# Designing a minibinder against an acyl dehydratase

The target is an acyl dehydratase, or possibly one domain of it. Its binding site centres on an exposed β-strand edge, with acidic and hydrophobic side chains nearby.

Target sequence: MFESVVAANRAALAAFGLDADGTDERETTDRIEADEDLPEWDTETTASAPDDVSVGDRFEFSKTISDGDVREFAAASGDTNPLHLDDEFAEKTRFQGRIAHGTLVGGLISAALARVPGLVIYLSQDLEFHNPVRIGEHLTASCEIIEDLGNNQYRLSTPVHNEDGETVIEGEAVILIDEQPE

Starting binder, 91 residues: SEEERLERLRRRAEEVVERAEEIIRRLSEEYGMDVDAEIARAEHGGWVYVAITVTVRTENSEAFRRALRREMRELFSEYPDINVQLEIYQD

This is the structural model for those sequences.
């Protein structure tokens, strides 16, 4: 059985990192670093310049999903569903406890791709959510370039795994990498 | 003109939506799956976006989900001028 709803709405904007009026591109002059009581971050990359990007290059980002992360994401995104914020409510669901927002977890992929050198633009993305993420889980987004599509476009695998090696997100993206003009 | 370019993108985005709905409908019937789809469109800064969320209610859906992702990737490759996203959840 198939059912669909087609609408322009806040959910579509949020899926692309946009707010209700389009893009919310805040000035990011204050860089958040690990010494601010945030969960420790870890990153790894295999390419450091746009000209060095090729098939097989990897871009990883790891962090622990904290209660603070979930609450800050809810405040910033407006997604205040009690499944993410209210222990008593969430315990009565099939998840038997609070879970992180899927889009928050998907953001680890964006963090990993932020390590790709150059100006990265998503052209397409597909994600499949396998397992819910609980507060306190340590996750790794492990992105790998699997195909050079030409014209500075690349296809990547973009999985997210927990510490037990279970897949949280199975994903793929096509990106465009622009170089800054000289 | 910019208005003509944006109107062409809107028409192409409509094609993406229609073809995505057909893929979802056909595969749900082929695999016997109970699915819901939400498809949303947005425009910003001269870009046109299509976001597709599929929720599968039927167990043992791995073959369906694999086929869905494969066909959607193929569809998306035909529309590099439209920003597209697919999310799949198992309910």
């Amino acid at each position: 059985m198939f059912e669909s709803v087609v609408a322009a709405n806040r959910a579509a904007l949020a899926a692309f990192g946009l707010d209700a009026d389009g893009t919310d591109e805040r000035e990011t002059t204050d860089r958040i670093e690990a010494d601010e009581d945030l969960p420790e971050w870890d990153t790894e990359t295999t390419a450091s310049a746009p000209d060095d990007v090729s098939v097989g290059d990897r871009f990883e980002f790891s962090k622990t999903i904290s209660d603070g992360d979930v609450r800050e994401f809810a405040a910033a995104s407006g997604d205040t569903n009690p499944l993410h914020l209210d222990d008593e409510f969430a315990e009565k669901t099939r998840f038997q406890g609070r879970i992180a927002h899927g889009t928050l977890v998907g953001g680890l992929i964006s963090a990993a791709l932020a390590r790709v050198p150059g100006l990265v633009i998503y052209l397409s993305q597909d994600l499949e959510f396998h397992n819910p993420v609980r507060i306190g889980e340590h996750l790794t987004a492990s992105c790998e370039i699997i195909e050079d599509l030409g014209n500075n476009q690349y296809r990547l695998s973009t999985p997210v795994h927990n510490e037990d090696g279970e897949t949280v997100i199975e994903g793929e993206a096509v990106i465009l990498i622009d170089e800054q003009p000289e | 003109s910019e208005e003509e370019r944006l109107e062409r993108l809107r028409r192409r985005a409509e094609e993406v939506v229609e073809r995505a709905e057909e893929i979802i409908r056909r595969l749900s019937e082929e695999y016997g799956m109970d699915v819901d789809a939400e498809i949303a469109r947005a425009e910003h800064g001269g870009w046109v976006y299509v976001a597709i969320t599929v929720t599968v209610r039927t167990e043992n859906s791995e073959a369906f989900r694999r086929a869905l992702r494969r066909e959607m990737r193929e569809l998306f490759s035909e529309y590099p001028d439209i920003n597209v996203q697919l999310e799949i959840y198992q309910d």

The binder's third strand pairs with the target's backbone from L123 to F129, while its second helix faces the target's acidic D126, E128 and E172. Each round changes the running best and is compared with it. All structures and outcomes here come from computed models of the interface, not from measurements.

## Round 1

Q: What happens with P80R in a binder loop and V84S in the third strand?

A: Together they are expected to help. Proline only grazes target L123, whereas arginine reaches Q153 and hydrogen-bonds to it. Serine gives up valine's contact with target S124 but keeps the backbone bonds to L123 and Q125. The new hydrogen bond may contribute, though neither change is tested alone. Both are carried forward.

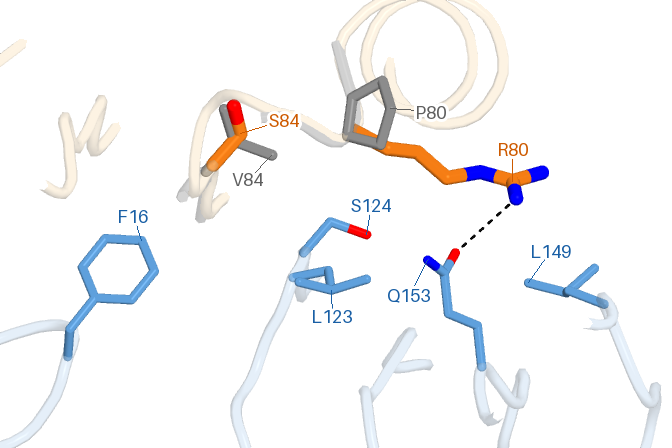
V84S and P80R near target L123, S124 and Q153, with old side chains gray, new ones orange and target residues blue. In every panel, a dashed line is a polar contact in that particular model; the text follows the consensus of the predictions, so the two can differ.

## Round 2

Q: How does A40F, in the binder's first strand, fare?

A: It is expected to make little difference, and is not kept. Alanine lightly brushes target A8 and A12, and the larger phenylalanine finds no lasting partner. The binder also moves, taking its A51 away from target A12.

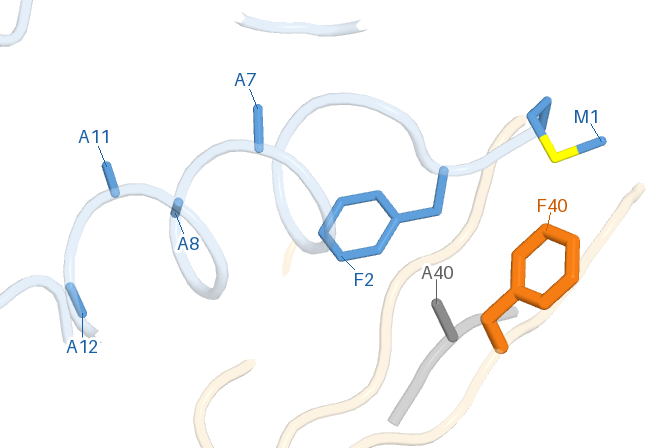
A40F beside target F2, A8 and A12.

## Round 3

Q: What does R73A do in the binder's second helix?

A: It is expected to hurt greatly. Arginine lies against target D126 and E172 and forms salt bridges with them. Alanine has neither the reach nor the charge for that. The variant cannot be placed reliably on the target, so its contacts are uncertain. R73 stays.

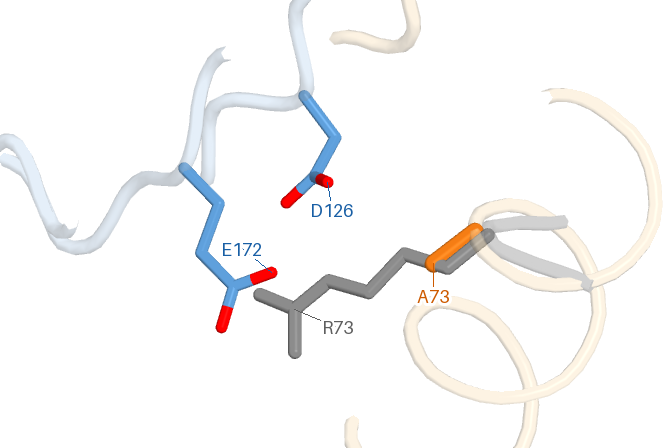
R73A with target D126 and E172.

## Round 4

Q: What if the binder takes R80F in the loop and S84H in the third strand?

A: The pair is expected to hurt badly and is dropped. Phenylalanine trades the hydrogen bond to target Q153 for hydrophobic contact with L123. Histidine keeps the backbone bond to target Q125 but loses that to L123, suggesting disturbed strand pairing. Binder R73 and N83 also stop resting against target D126 and F16, respectively.

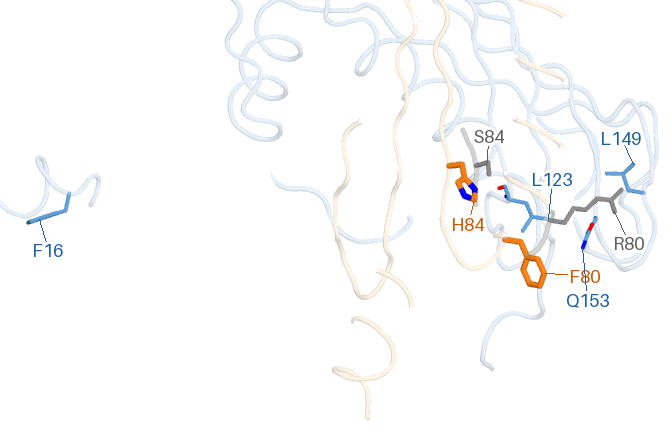
S84H and R80F among target F16, L123, L149 and Q153.

## Round 5

Q: What follows from S77D in the binder's second helix?

A: This change is expected to help, and it joins the running best. Serine scarcely reaches target R155, while aspartate forms a salt bridge with it. Matching that positive charge is the likely source of the gain.

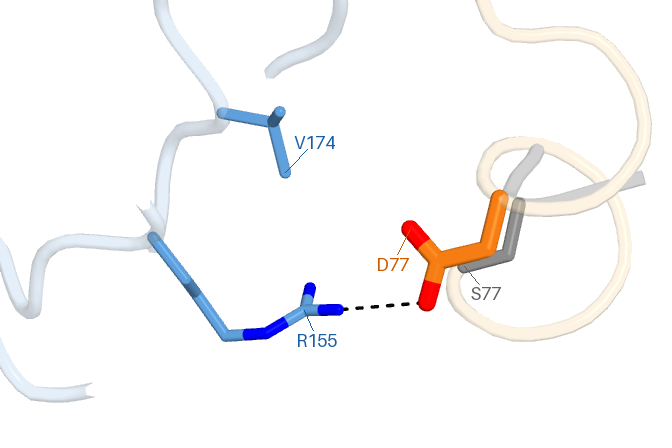
S77D beside target R155 and V174.

## Round 6

Q: How do R41D in the binder's first strand and R69N in its second helix fare?

A: They are expected to hurt severely, so neither stays. R69 forms salt bridges with target D126, E128 and E170, whereas asparagine offers only a hydrogen bond to E128. Position 41 loses faint contacts with target A8, N9 and A12. The missing salt bridges are a plausible cause, but R41D may share the blame.

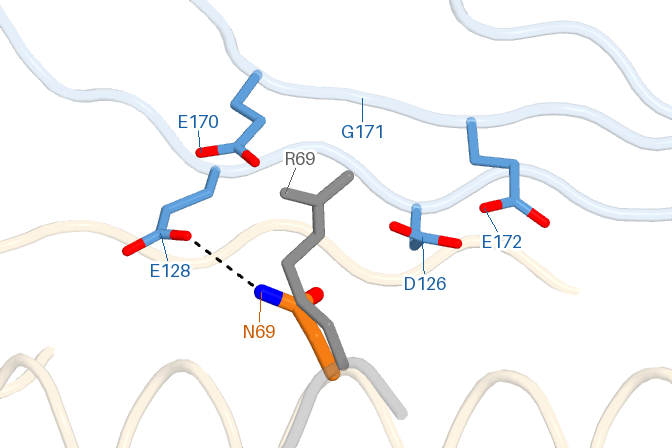
R69N facing target D126, E128 and E170.

## Round 7

Q: What about A42V in the binder's first strand with I88L in its third?

A: These conservative changes are expected to hurt greatly and are discarded. Position 42 still meets target L13, and position 88 keeps its backbone bonds to target L127 and F129 and its contact with E128. The binder sits differently, but the contacts do not explain the loss.

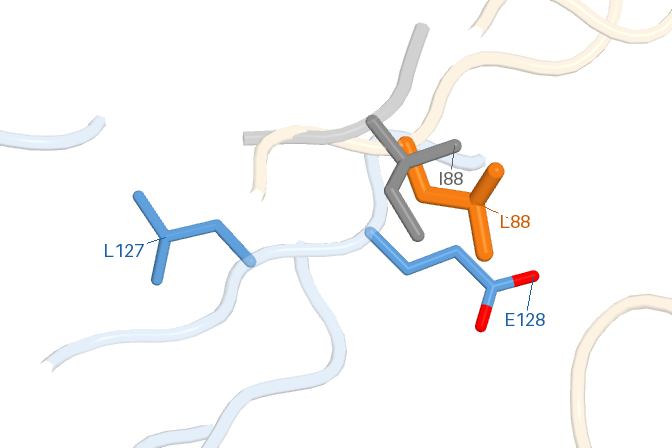
I88L alongside target L127 and E128.

## Round 8

Q: What comes of Q85I in the third strand and D91E at the binder's end?

A: Little net effect is expected, and the running best stands. Isoleucine keeps glutamine's contacts with target F16 and Q125 and adds A12, but its side chain cannot hydrogen-bond to Q125. At position 91, a salt bridge to target R94 fades to a glancing contact. Gains and losses may cancel.

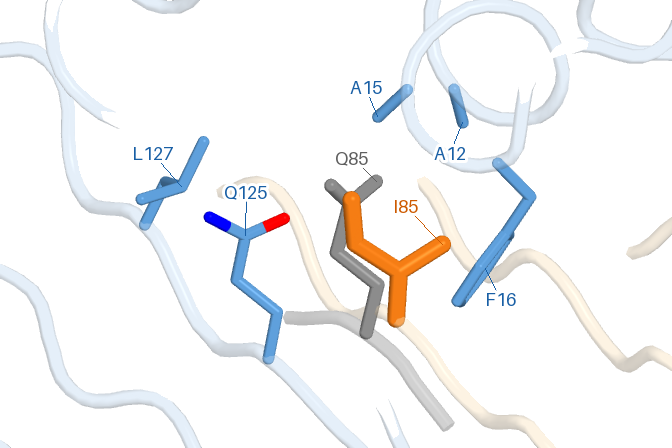
Q85I near target A12, F16 and Q125.

## Round 9

Q: How does R73H affect the binder's second helix?

A: It is expected to hurt, so arginine remains. Histidine still rests against target D126 and E172 and hydrogen-bonds to D126, but the salt bridges are gone. Histidine is mostly uncharged at neutral pH, so this result and R73A both suggest that positive charge matters here.

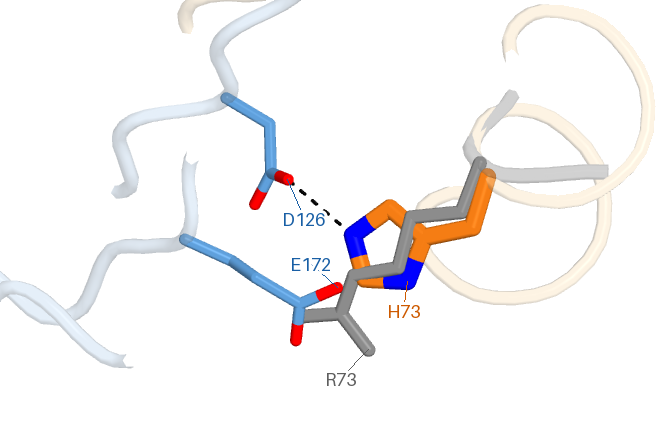
R73H with target D126 and E172.

## Round 10

Q: What does E87V do in the binder's third strand?

A: It is expected neither to help nor to hurt, and is not adopted. Glutamate lies against target L127 and F129, while valine reaches only F129. A better match to these hydrophobic neighbours may be offset by shorter reach.

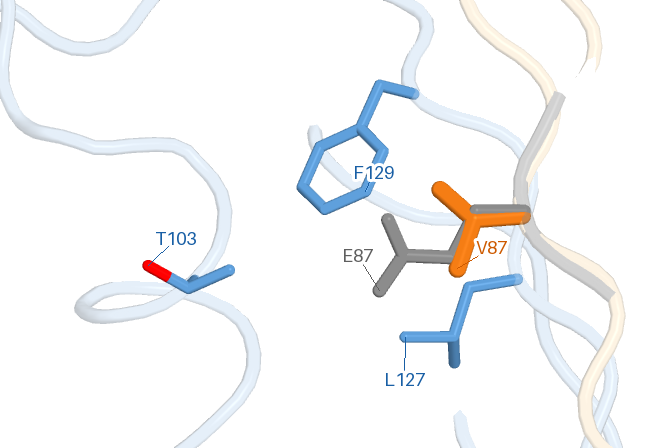
E87V near target T103, L127 and F129.

## Round 11

Q: What happens with A40E in the binder's first strand and E87L in its third?

A: The combination is expected to help, and both changes are kept. Leucine contacts target L127 and F129 as glutamate does, but without putting a charge against them. Position 40 loses touch with target A8, and binder H44, A51 and Q85 no longer nestle against target L18, A12 and Q125, respectively. Leucine's hydrophobic fit could explain the gain, though A40E cannot be ruled out.

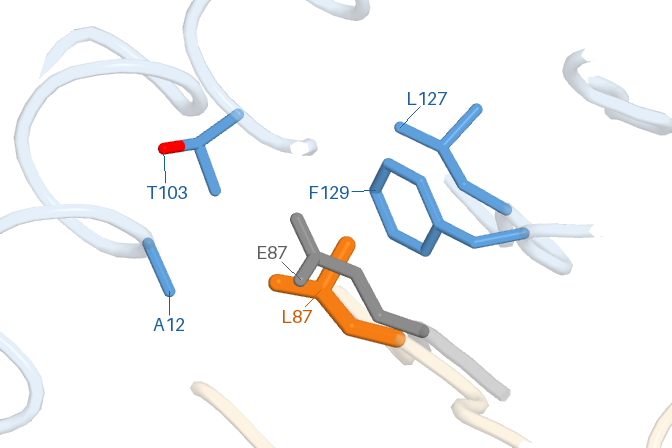
E87L near target T103, L127 and F129.

## Round 12

Q: How does R65V, in the binder's second helix, turn out?

A: No real difference is expected, and R65 stays. Valine still touches target E128 but cannot form arginine's salt bridge. Binder R73 loses its bridge to target D126 and nears the like-charged R155, while R69 loosens against target E128. New contacts from binder H44 to target L18 and binder T53 to target N9 may compensate.

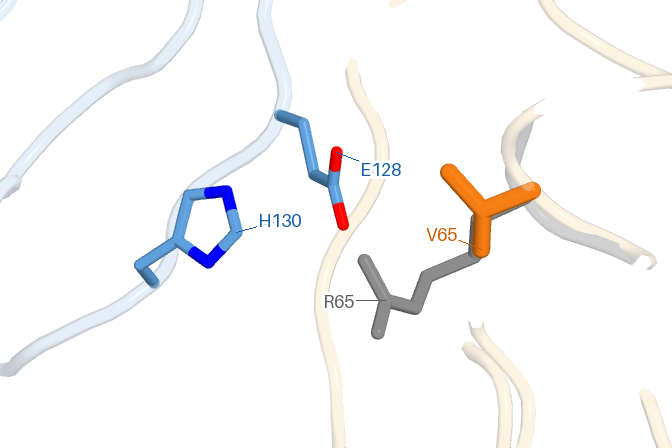
R65V beside target E128 and H130.

## Round 13

Q: What if the binder's third strand takes N83F and Q85K?

A: The pair is expected to hurt and is set aside. Phenylalanine replaces a hydrogen bond to the target's Y122 backbone with contacts to F16, I121 and L123. Lysine keeps the hydrogen bond to target Q125, bonds to the A15 backbone and touches F16. However, the binder moves, parting its W47 from target I121 and drawing its R73 from target D126 toward R155. Those costs may outweigh the local gains.

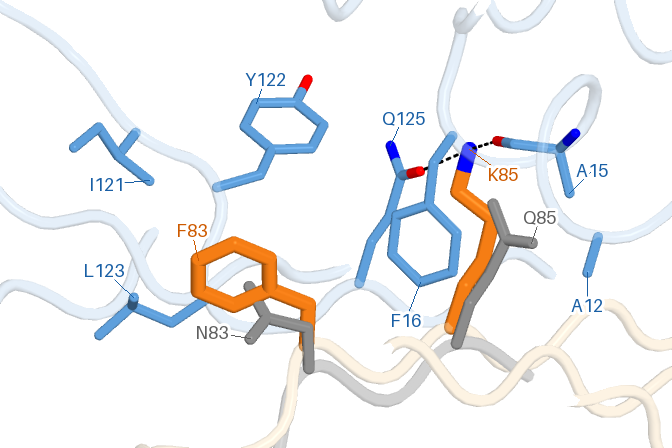
N83F and Q85K among target A15, F16, I121, Y122, L123 and Q125.

## Round 14

Q: What does H44A do in the binder's first strand?

A: It is expected to be neutral and is not carried forward. In the running best, histidine has no stable partner on the target, and alanine has none either.

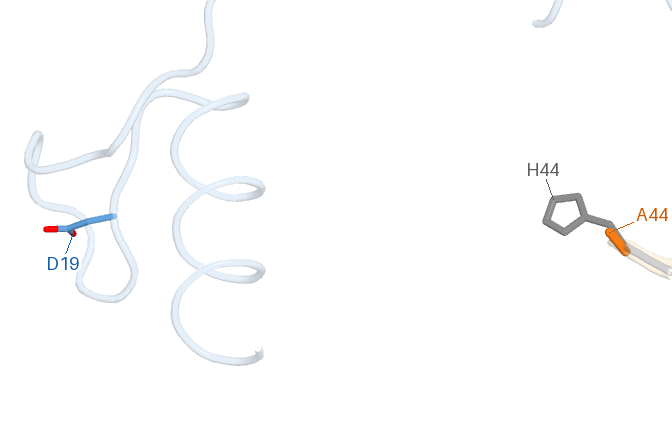
H44A near target D19.

## Round 15

Q: How does S84W fare in the binder's third strand?

A: It is expected to hurt sharply, so serine stays. Tryptophan preserves the backbone bonds to target L123 and Q125 and adds contact with S124. These contacts do not account for the loss, although the bulky ring may fit poorly beside the paired strands.

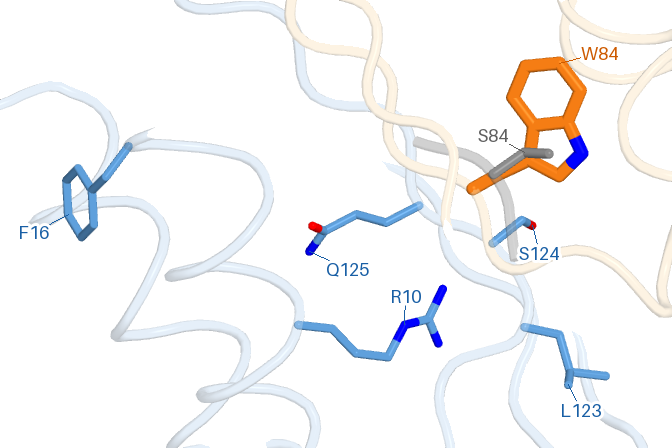
S84W with target F16, L123, S124 and Q125.

## Round 16

Q: What follows from T53R in the binder's second strand and S84M in its third?

A: Together they are expected to hurt, and neither is kept. Position 53 has no consistent target contact before or after, and methionine retains the backbone bonds to target L123 and Q125. The binder settles differently: its R69 leans from target E128 toward D126, and its R73 leaves target D126 for the positively charged R155. That poorer charge pairing may contribute.

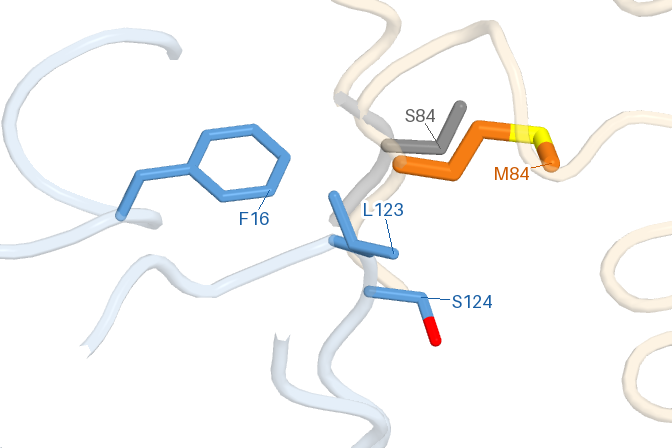
S84M beside target F16, L123 and S124.

## The overall best

The design from round 11 ranks highest. It carries A40E, S77D, P80R, V84S and E87L, which together are expected to help greatly relative to the start, and its interface is predicted with confidence.

Final sequence: SEEERLERLRRRAEEVVERAEEIIRRLSEEYGMDVDAEIERAEHGGWVYVAITVTVRTENSEAFRRALRREMRELFDEYRDINSQLLIYQD

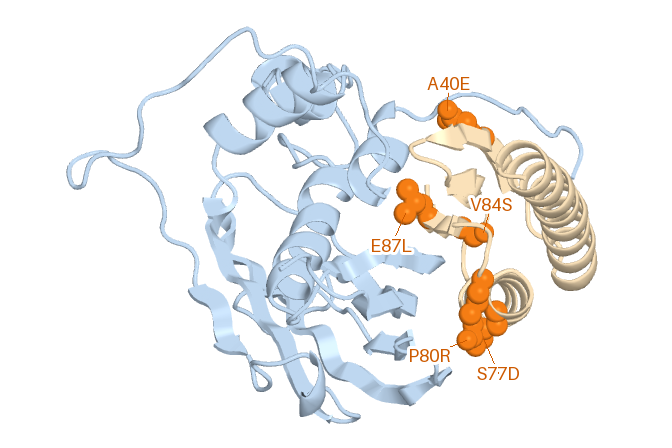
The final complex, with the target pale blue, the binder pale orange and side chains that differ from the start as orange spheres.

## What this target wants

The predictions favor a binder strand whose positions 84, 86 and 88 pair with the target's backbone from L123 to F129. Along it, they favor a small residue at 84 and, less certainly, leucine at 87 against target L127 and F129.

On the binder's second helix, they favor long, positive side chains facing the target's acidic patch, clearly at 73 and probably at 69, and aspartate at 77 opposite target R155. Binder R80 may add a useful hydrogen bond, while positions 44 and 65 tolerate the replacements tried.

The predictions argue against removing binder R73 or putting bulk at 84. The pairs R41D with R69N, A42V with I88L, and N83F with Q85K are also best avoided. On this surface, extra contact alone does not ensure stronger predicted binding.